# Tuning a minibinder against DNA polymerase III subunit chi

The target, DNA polymerase III subunit chi from Alteromonas: MPQVVFYQLSAGDTSVASRASELIADAFANKQKISVLCDTQKQAEEVDEFLWQLPANRFVPHNLYGEGPQSGTPVEICWQPEQVARRQMVVNVGSGMVPSPNQHRQIIDFVPVDDEAKQAARVRYKNYQQAGCNMQFKKTA

The starting design, a 78-residue minibinder: MSDVIVIPSKISNGKILLVRDRKNGQFHRIHQRLFPIQIWDEKKEEWRGFAGKNKEEFLKIAKEVEKEYNLDFIPYLN

Folding the sequences together gives this model.
Amino acid sequence: MPQVVFYQLSAGDTSVASRASELIADAFANKQKISVLCDTQKQAEEVDEFLWQLPANRFVPHNLYGEGPQSGTPVEICWQPEQVARRQMVVNVGSGMVPSPNQHRQIIDFVPVDDEAKQAARVRYKNYQQAGCNMQFKKTA
Amino acid sequence: MSDVIVIPSKISNGKILLVRDRKNGQFHRIHQRLFPIQIWDEKKEEWRGFAGKNKEEFLKIAKEVEKEYNLDFIPYLN
Repeated sequence: MPQVVFYQLSAGDTSVASRASELIADAFANKQKISVLCDTQKQAEEVDEFLWQLPANRFVPHNLYGEGPQSGTPVEICWQPEQVARRQMVVNVGSGMVPSPNQHRQIIDFVPVDDEAKQAARVRYKNYQQAGCNMQFKKTA
Repeated sequence: MSDVIVIPSKISNGKILLVRDRKNGQFHRIHQRLFPIQIWDEKKEEWRGFAGKNKEEFLKIAKEVEKEYNLDFIPYLN
């Protein structure tokens, strides 16, 4: 059963992409291969640029889908569901449910501050739960 | 003489250069505006990151990277 963790963002968080980039760096430090799923290429580029700007002691090798080596780097950033490879972890920055959640060990998702985005997150939460995922909810520090 | 191909990434509208190392098929990645470099180190079997604080420091680092990894990408920077 995949574990799905929803992180609640606060008014002090700069963006979903920024908070996601921190969690991605932590997961890479723990030797996990990660897919990042965004809604749009522009959003994927935002995550890409946050990862490029990480300090040298938190370097994360990463690529946008279609830019990396054939086998990919440890972090591959996608903006279409069919681009998501079967990896241990998916970090979902987008508004839609991660497809086929059972293919992953862990899914990281977010509850944004905006009311419309919060409602979309509630729908994703319910859909993961109905798919049989183990749900967790965490408040970002 | 290095055996590489430098390709501006169409996905990023050329902000990222892809440097293909024909020896191992890996694409080293360089961000032309933020100045980080991602290199596959074949001997260590790991990705290595390099970055400068500004363009001047980036070019110094890039020259060292070119020498260490036998690459030739600096002429392709915009």

On the target, the site combines helical residues (Q41, E45, E49, W52, Q53), a short strand (H62 to L64) and loops bearing F59, P61, E67 and P69. It offers exposed rings for packing alongside several acidic groups. All structures and binding outcomes here are computed, not measured.

Each round mutates the working design, the best so far, and is judged against it.

## Round 1: I11E

The binder's loop residue I11 packs against target G66, E67 and W79, and its backbone hydrogen-bonds to Q41. Glutamate is predicted to impair binding, with no reliable pose. It probably brings unwelcome negative charge close to target E67.

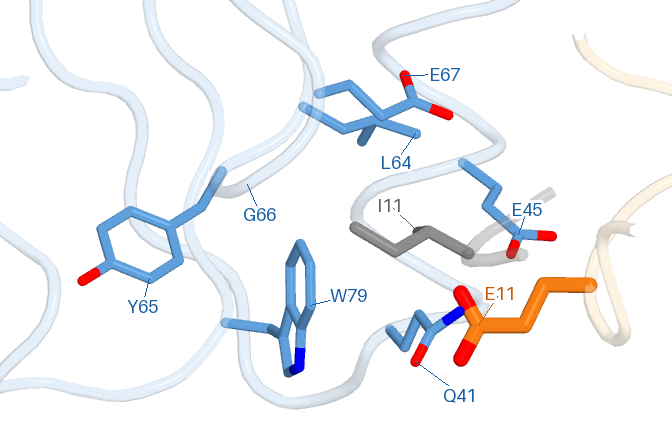
I11E overlaid on the earlier pose near target Q41, E67 and W79, with the old side chain gray, the new one orange and target residues blue. Each close-up shows one of several predicted models, with close polar atoms joined by dashes; only those that persist from model to model count as bonds in the text.

## Round 2: H31M

H31, on the binder's third strand, rests against target W52. Methionine is predicted to impair binding, and the complex becomes uncertain. A flat ring may suit the tryptophan better than a flexible chain does.

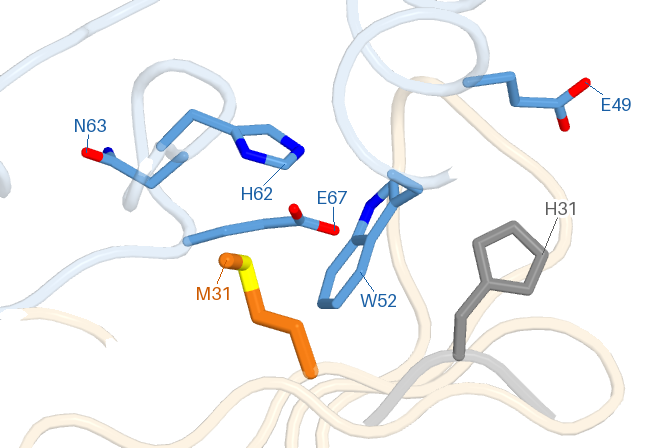
H31M overlaid on the earlier pose, near target E49 and W52.

## Round 3: I11P + Q38L

Binder I11 touches the target's E67 loop, while Q38, on strand 4, packs against target W52, F59 and P61 and hydrogen-bonds to H62. The pair is predicted to impair binding and yields no trustworthy pose. Proline restricts the backbone and leucine lacks polar groups, so either could be responsible.

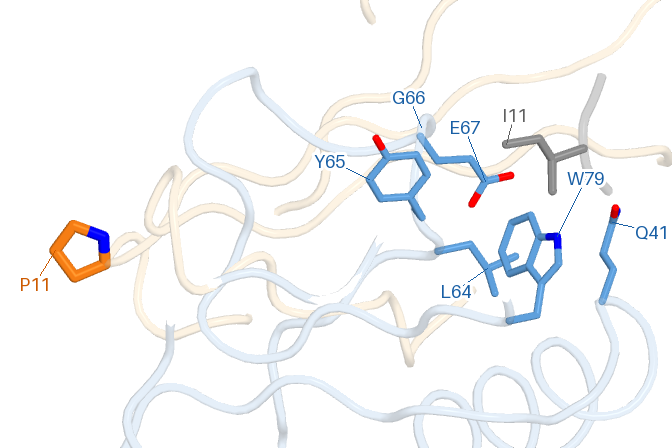
I11P overlaid on the earlier pose, near target Q41, G66 and E67.

## Round 4: W47V

On binder strand 5, W47 spans target F59, P61, P69, T73 and P74. With valine, the prediction is impaired binding and no dependable placement. Valine is probably too small to cover this proline-rich patch.

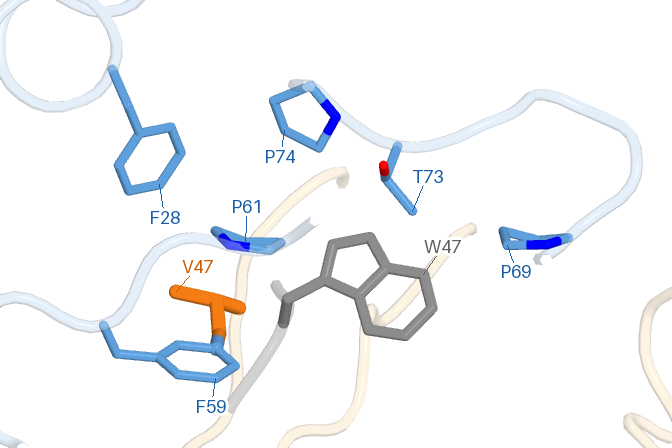
W47V beside target F59, P61, P69 and P74.

## Round 5: S9P + F27H

The binder's loop residue S9 hydrogen-bonds to target E67, and F27, on strand 3, grazes E67 and P69. These mutations are predicted to impair binding, leaving the pose unresolved. Losing the serine hydroxyl may matter, but its effect cannot be separated from that of F27H.

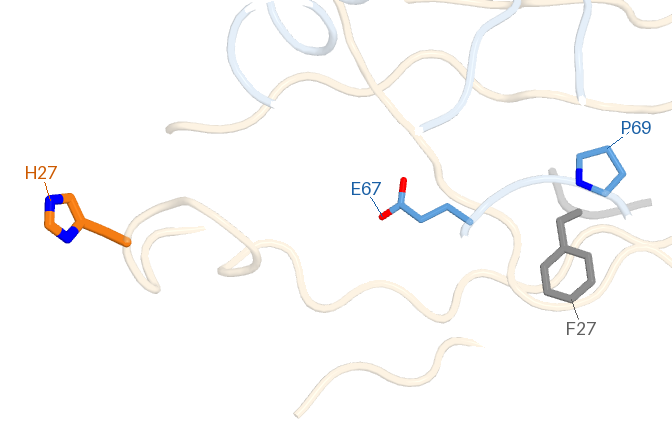
F27H overlaid on the earlier pose, near target E67 and P69.

## Round 6: I30L + R48F

Both binder residues are peripheral: I30, on strand 3, brushes target W52, and R48, on strand 5, brushes F59. Predicted binding is impaired, and no convincing complex forms. Such faint contacts do not explain the result.

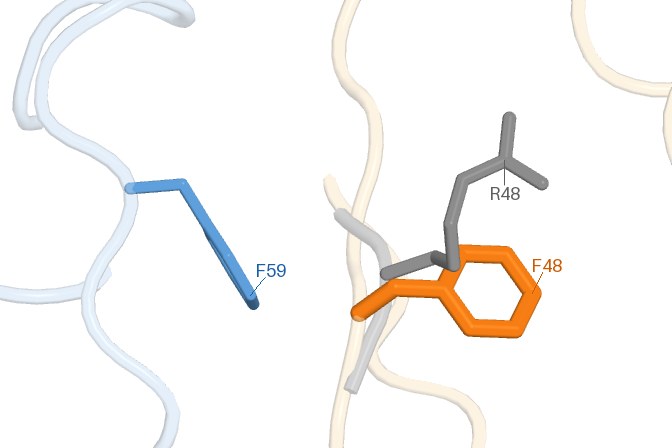
R48F beside target F59.

## Round 7: R48W

Binder R48, only just touching target F59, now changes alone. Tryptophan is predicted to impair binding, again without a settled pose. The contacts offer no explanation, but a nearby aromatic evidently does not guarantee useful stacking.

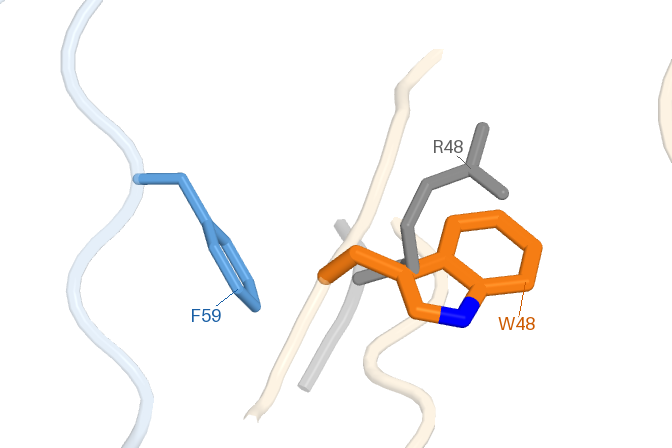
R48W beside target F59.

## Round 8: I16K + H31I

Binder I16, on strand 2, and H31 both lean on target W52. The combination is predicted to impair binding, and the model cannot place it reliably. Altering both partners may disturb packing around the tryptophan.

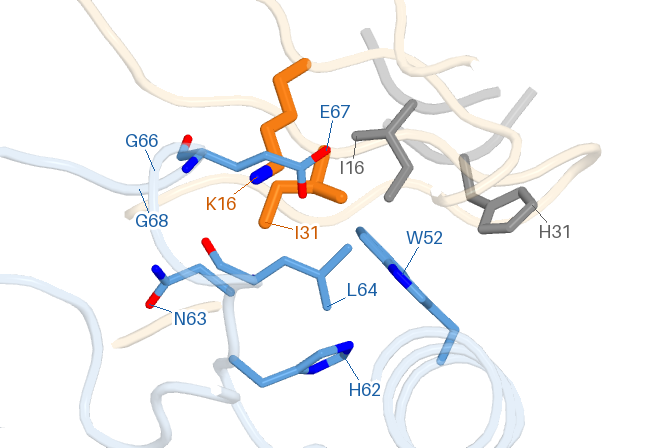
I16K + H31I overlaid on the earlier pose, near target W52 and E67.

## Round 9: S12Y + Q38I

The binder's loop residue S12 lightly touches target E67, while Q38 hydrogen-bonds to H62. Binding is predicted to be impaired, with no clear pose. Like leucine, isoleucine cannot make the glutamine's hydrogen bonds, though the bulky tyrosine could also contribute. The starting design remains the working design.

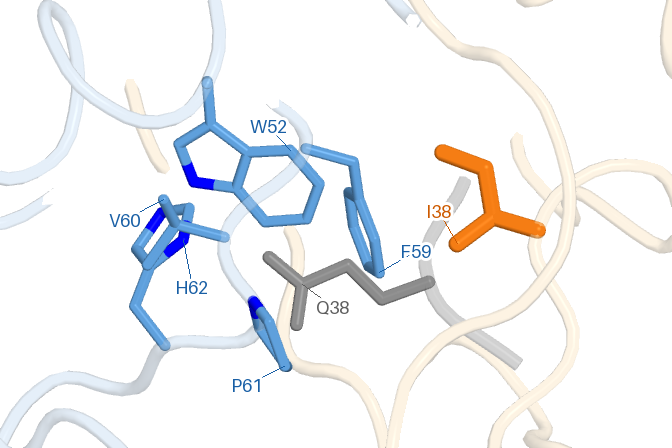
Q38I overlaid on the earlier pose, near target W52, F59 and H62.

## Round 10: P36Q

P36, on binder strand 4, packs against target W52. Glutamine is predicted to improve binding greatly. Q36 keeps that packing and adds a hydrogen bond to the W52 backbone, which proline could not donate, and this is the likely source of the gain. Elsewhere, binder F27 settles against target E67, and binder K15 loses its salt bridge to E49. P36Q joins the working design.

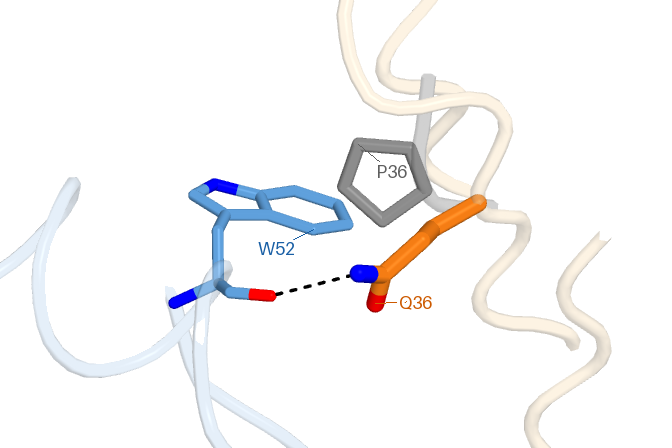
P36Q beside target W52.

## Round 11: L18R

Binder L18, on strand 2, lies against target E67. Arginine is predicted to impair binding severely. R18 still packs there but forms no salt bridge; binder F27 loses its E67 contact, while K15 regains target E49. In these surroundings, the arginine may unsettle its neighbors without earning a bond in return.

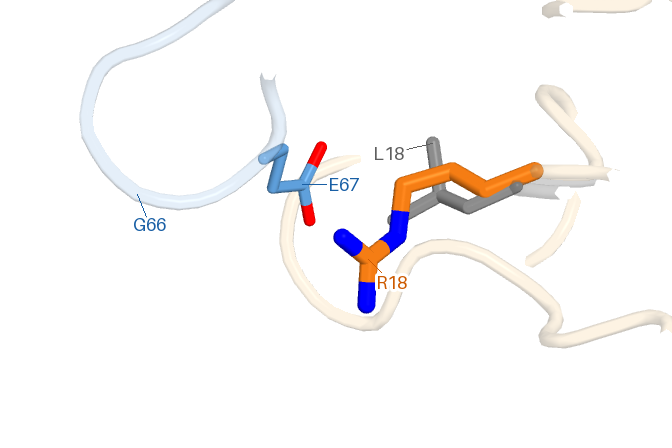
L18R beside target G66 and E67.

## Round 12: L34V + R48E

The binder's loop residue L34 packs against target W52 and Q53, and R48 skims F59. Together the mutations are predicted to impair binding. V34 reaches only Q53, and E48 stays marginal. Binder Q38 gains target P61, but F27 loses E67. Reduced coverage of W52 is a plausible cause, as is the charge reversal.

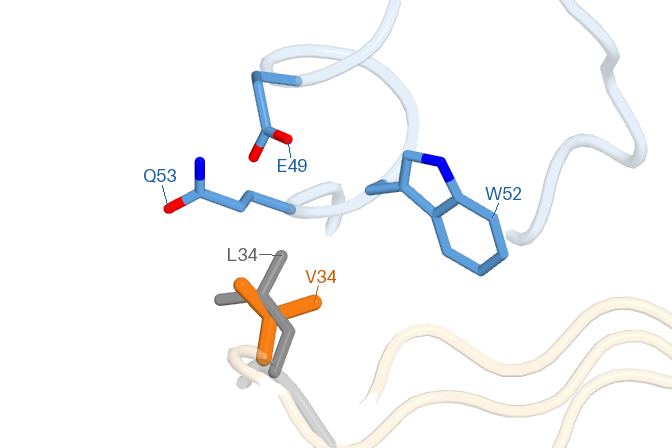
L34V beside target W52 and Q53.

## Round 13: F27H + G49D

Binder F27 now covers target E67, G68 and P69, while G49, on strand 5, hardly meets F59. The pair is predicted to impair binding sharply, and no credible pose remains. Histidine may pack less well on this loop, or aspartate may not fit where glycine did.

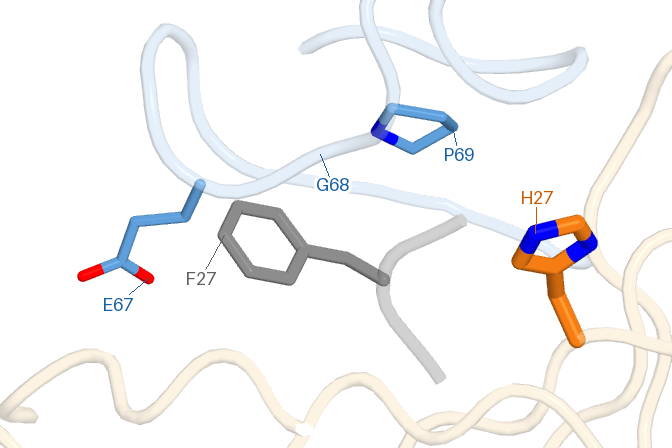
F27H overlaid on the earlier pose, near target E67, G68 and P69.

## Round 14: I11A

In the working design, binder I11 nestles among target Q41, E45, L64, E67 and W79. Alanine is predicted to impair binding. It makes only a backbone hydrogen bond to E67, suggesting that the larger side chain is needed to fill this space.

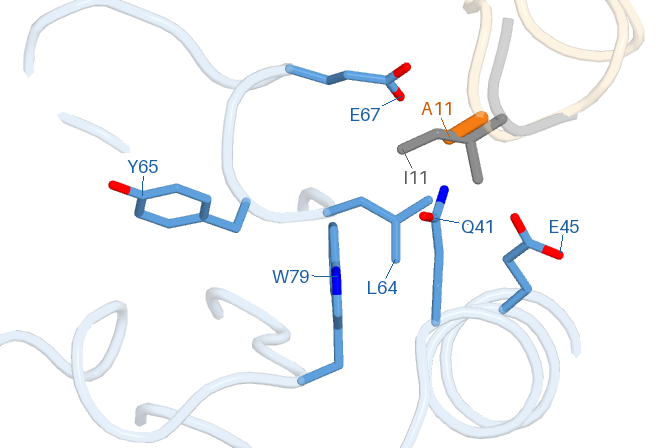
I11A beside target Q41, L64, E67 and W79.

## Round 15: R20L + R29M

Binder R20, on strand 2, has no lasting target contact. R29, on strand 3, packs against target W52 and N63 and hydrogen-bonds to the H62 backbone. The double mutation is predicted to improve binding, and both changes are kept.

L20 makes no steady contact either, and M29 retains only W52. Binder S9 gains packing on target E67, while I11 trades packing on Q41, E45 and L64 for G66 and a backbone hydrogen bond to Q41. Removing the arginines may let this loop reseat, but neither mutation can be credited alone.

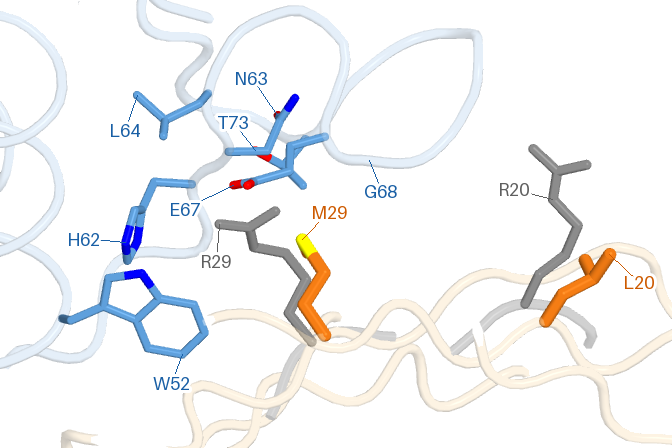
R20L + R29M with target W52, H62 and N63.

## Round 16: I16V + L18R

On binder strand 2, I16 touches target W52 and E67, and L18 touches E67. This pair is predicted to improve binding and enters the working design.

V16 keeps only E67, while R18 packs there and hydrogen-bonds to its backbone. Binder I11 regains target L64, M29 shifts from W52 to N63, and S12 loses a backbone hydrogen bond to E67. The contrast with round 11 suggests that context matters: the smaller valine, or the earlier removal of arginines, may accommodate R18.

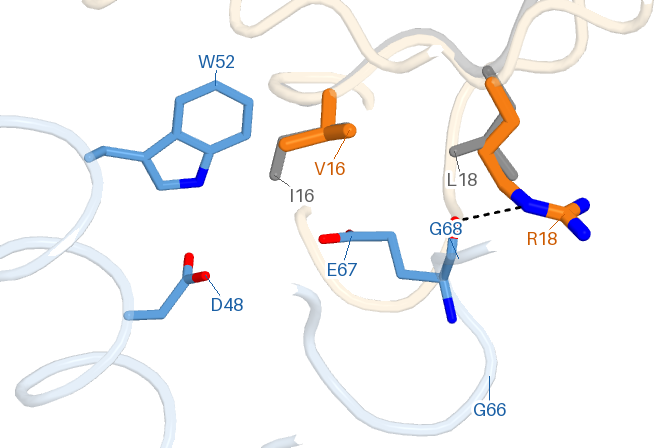
I16V + L18R beside target W52, G66 and E67.

## Round 17: M29D

Binder M29 rests on target N63. Aspartate is predicted to impair binding substantially. D29 touches W52 instead, and the binder's loop shifts: K10 gains a backbone hydrogen bond to target E67, S9 loses its packing there, and I11 swaps G66 and its Q41 hydrogen bond for packing on Q41 and E45. The acidic site probably disfavors another negative charge.

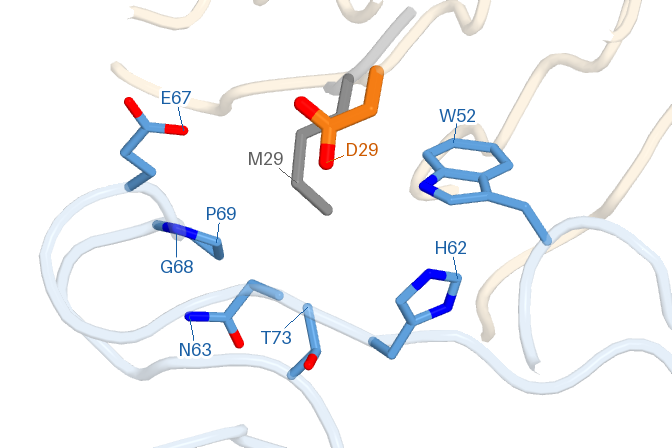
M29D beside target W52, N63 and E67.

## Round 18: I11A

Binder I11 now packs against target L64, G66 and E67, with its backbone bonded to Q41. Here alanine is predicted to impair binding heavily. A11 makes only a backbone hydrogen bond to E67, and binder S9, S12 and V16 each lose a contact with that glutamate. New contacts from binder K10, M29 and H31 do not compensate. Isoleucine probably anchors the whole loop.

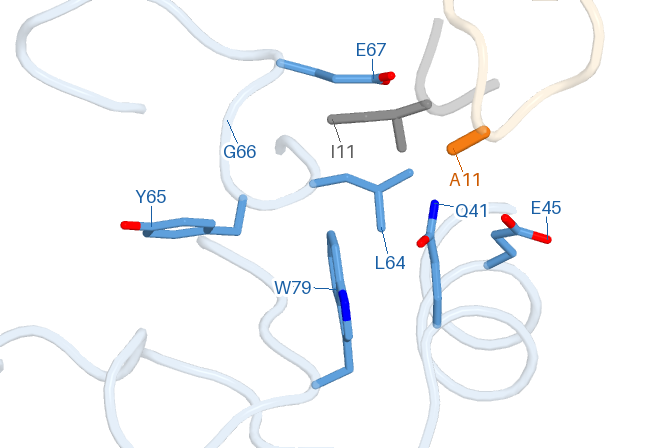
I11A beside target Q41, L64, G66 and E67.

## What this target wants

The best design comes from round 16 and carries I16V + L18R + R20L + R29M + P36Q: MSDVIVIPSKISNGKVLRVLDRKNGQFHMIHQRLFQIQIWDEKKEEWRGFAGKNKEEFLKIAKEVEKEYNLDFIPYLN

Its modelled interface is confident, and it is predicted to bind far better than the starting design.

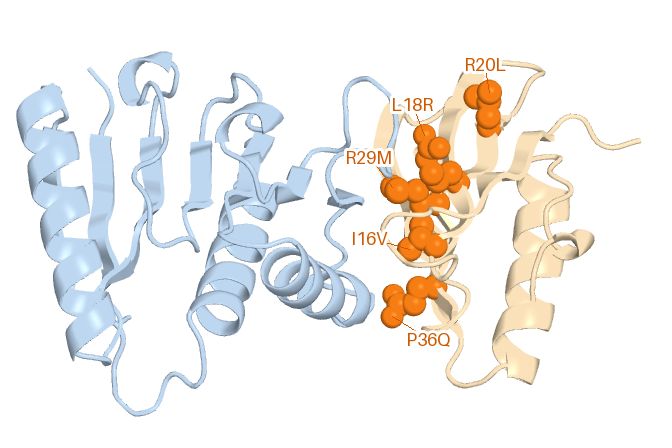
The whole final complex, with the target pale blue, the binder pale orange and side chains that differ from the start as orange spheres.

Around target W52, the predictions favor packing combined with hydrogen bonds to the target backbone. Binder H31 and L34 supply packing, while glutamines at 36 and 38 also bond to target W52 and H62, respectively. Q36 gives the clearest predicted gain from a single mutation.

Around target E67, they favor a bulky hydrophobic isoleucine at binder position 11, supported by hydrogen-bonding serines at 9 and 12. Arginine at 18 is favored only in the background containing V16, L20 and M29. Binder F27 covers target G68 and P69, and the broad ring of W47 covers the patch from F59 to P74.

The predictions argue against shrinking binder positions 11 or 47, placing acids at 11 or 29, replacing H31 with an aliphatic residue, or adding an aromatic at 48. Proline at 11, histidine at 27 and aliphatic residues at 38 also warrant caution, although they appear only alongside other mutations.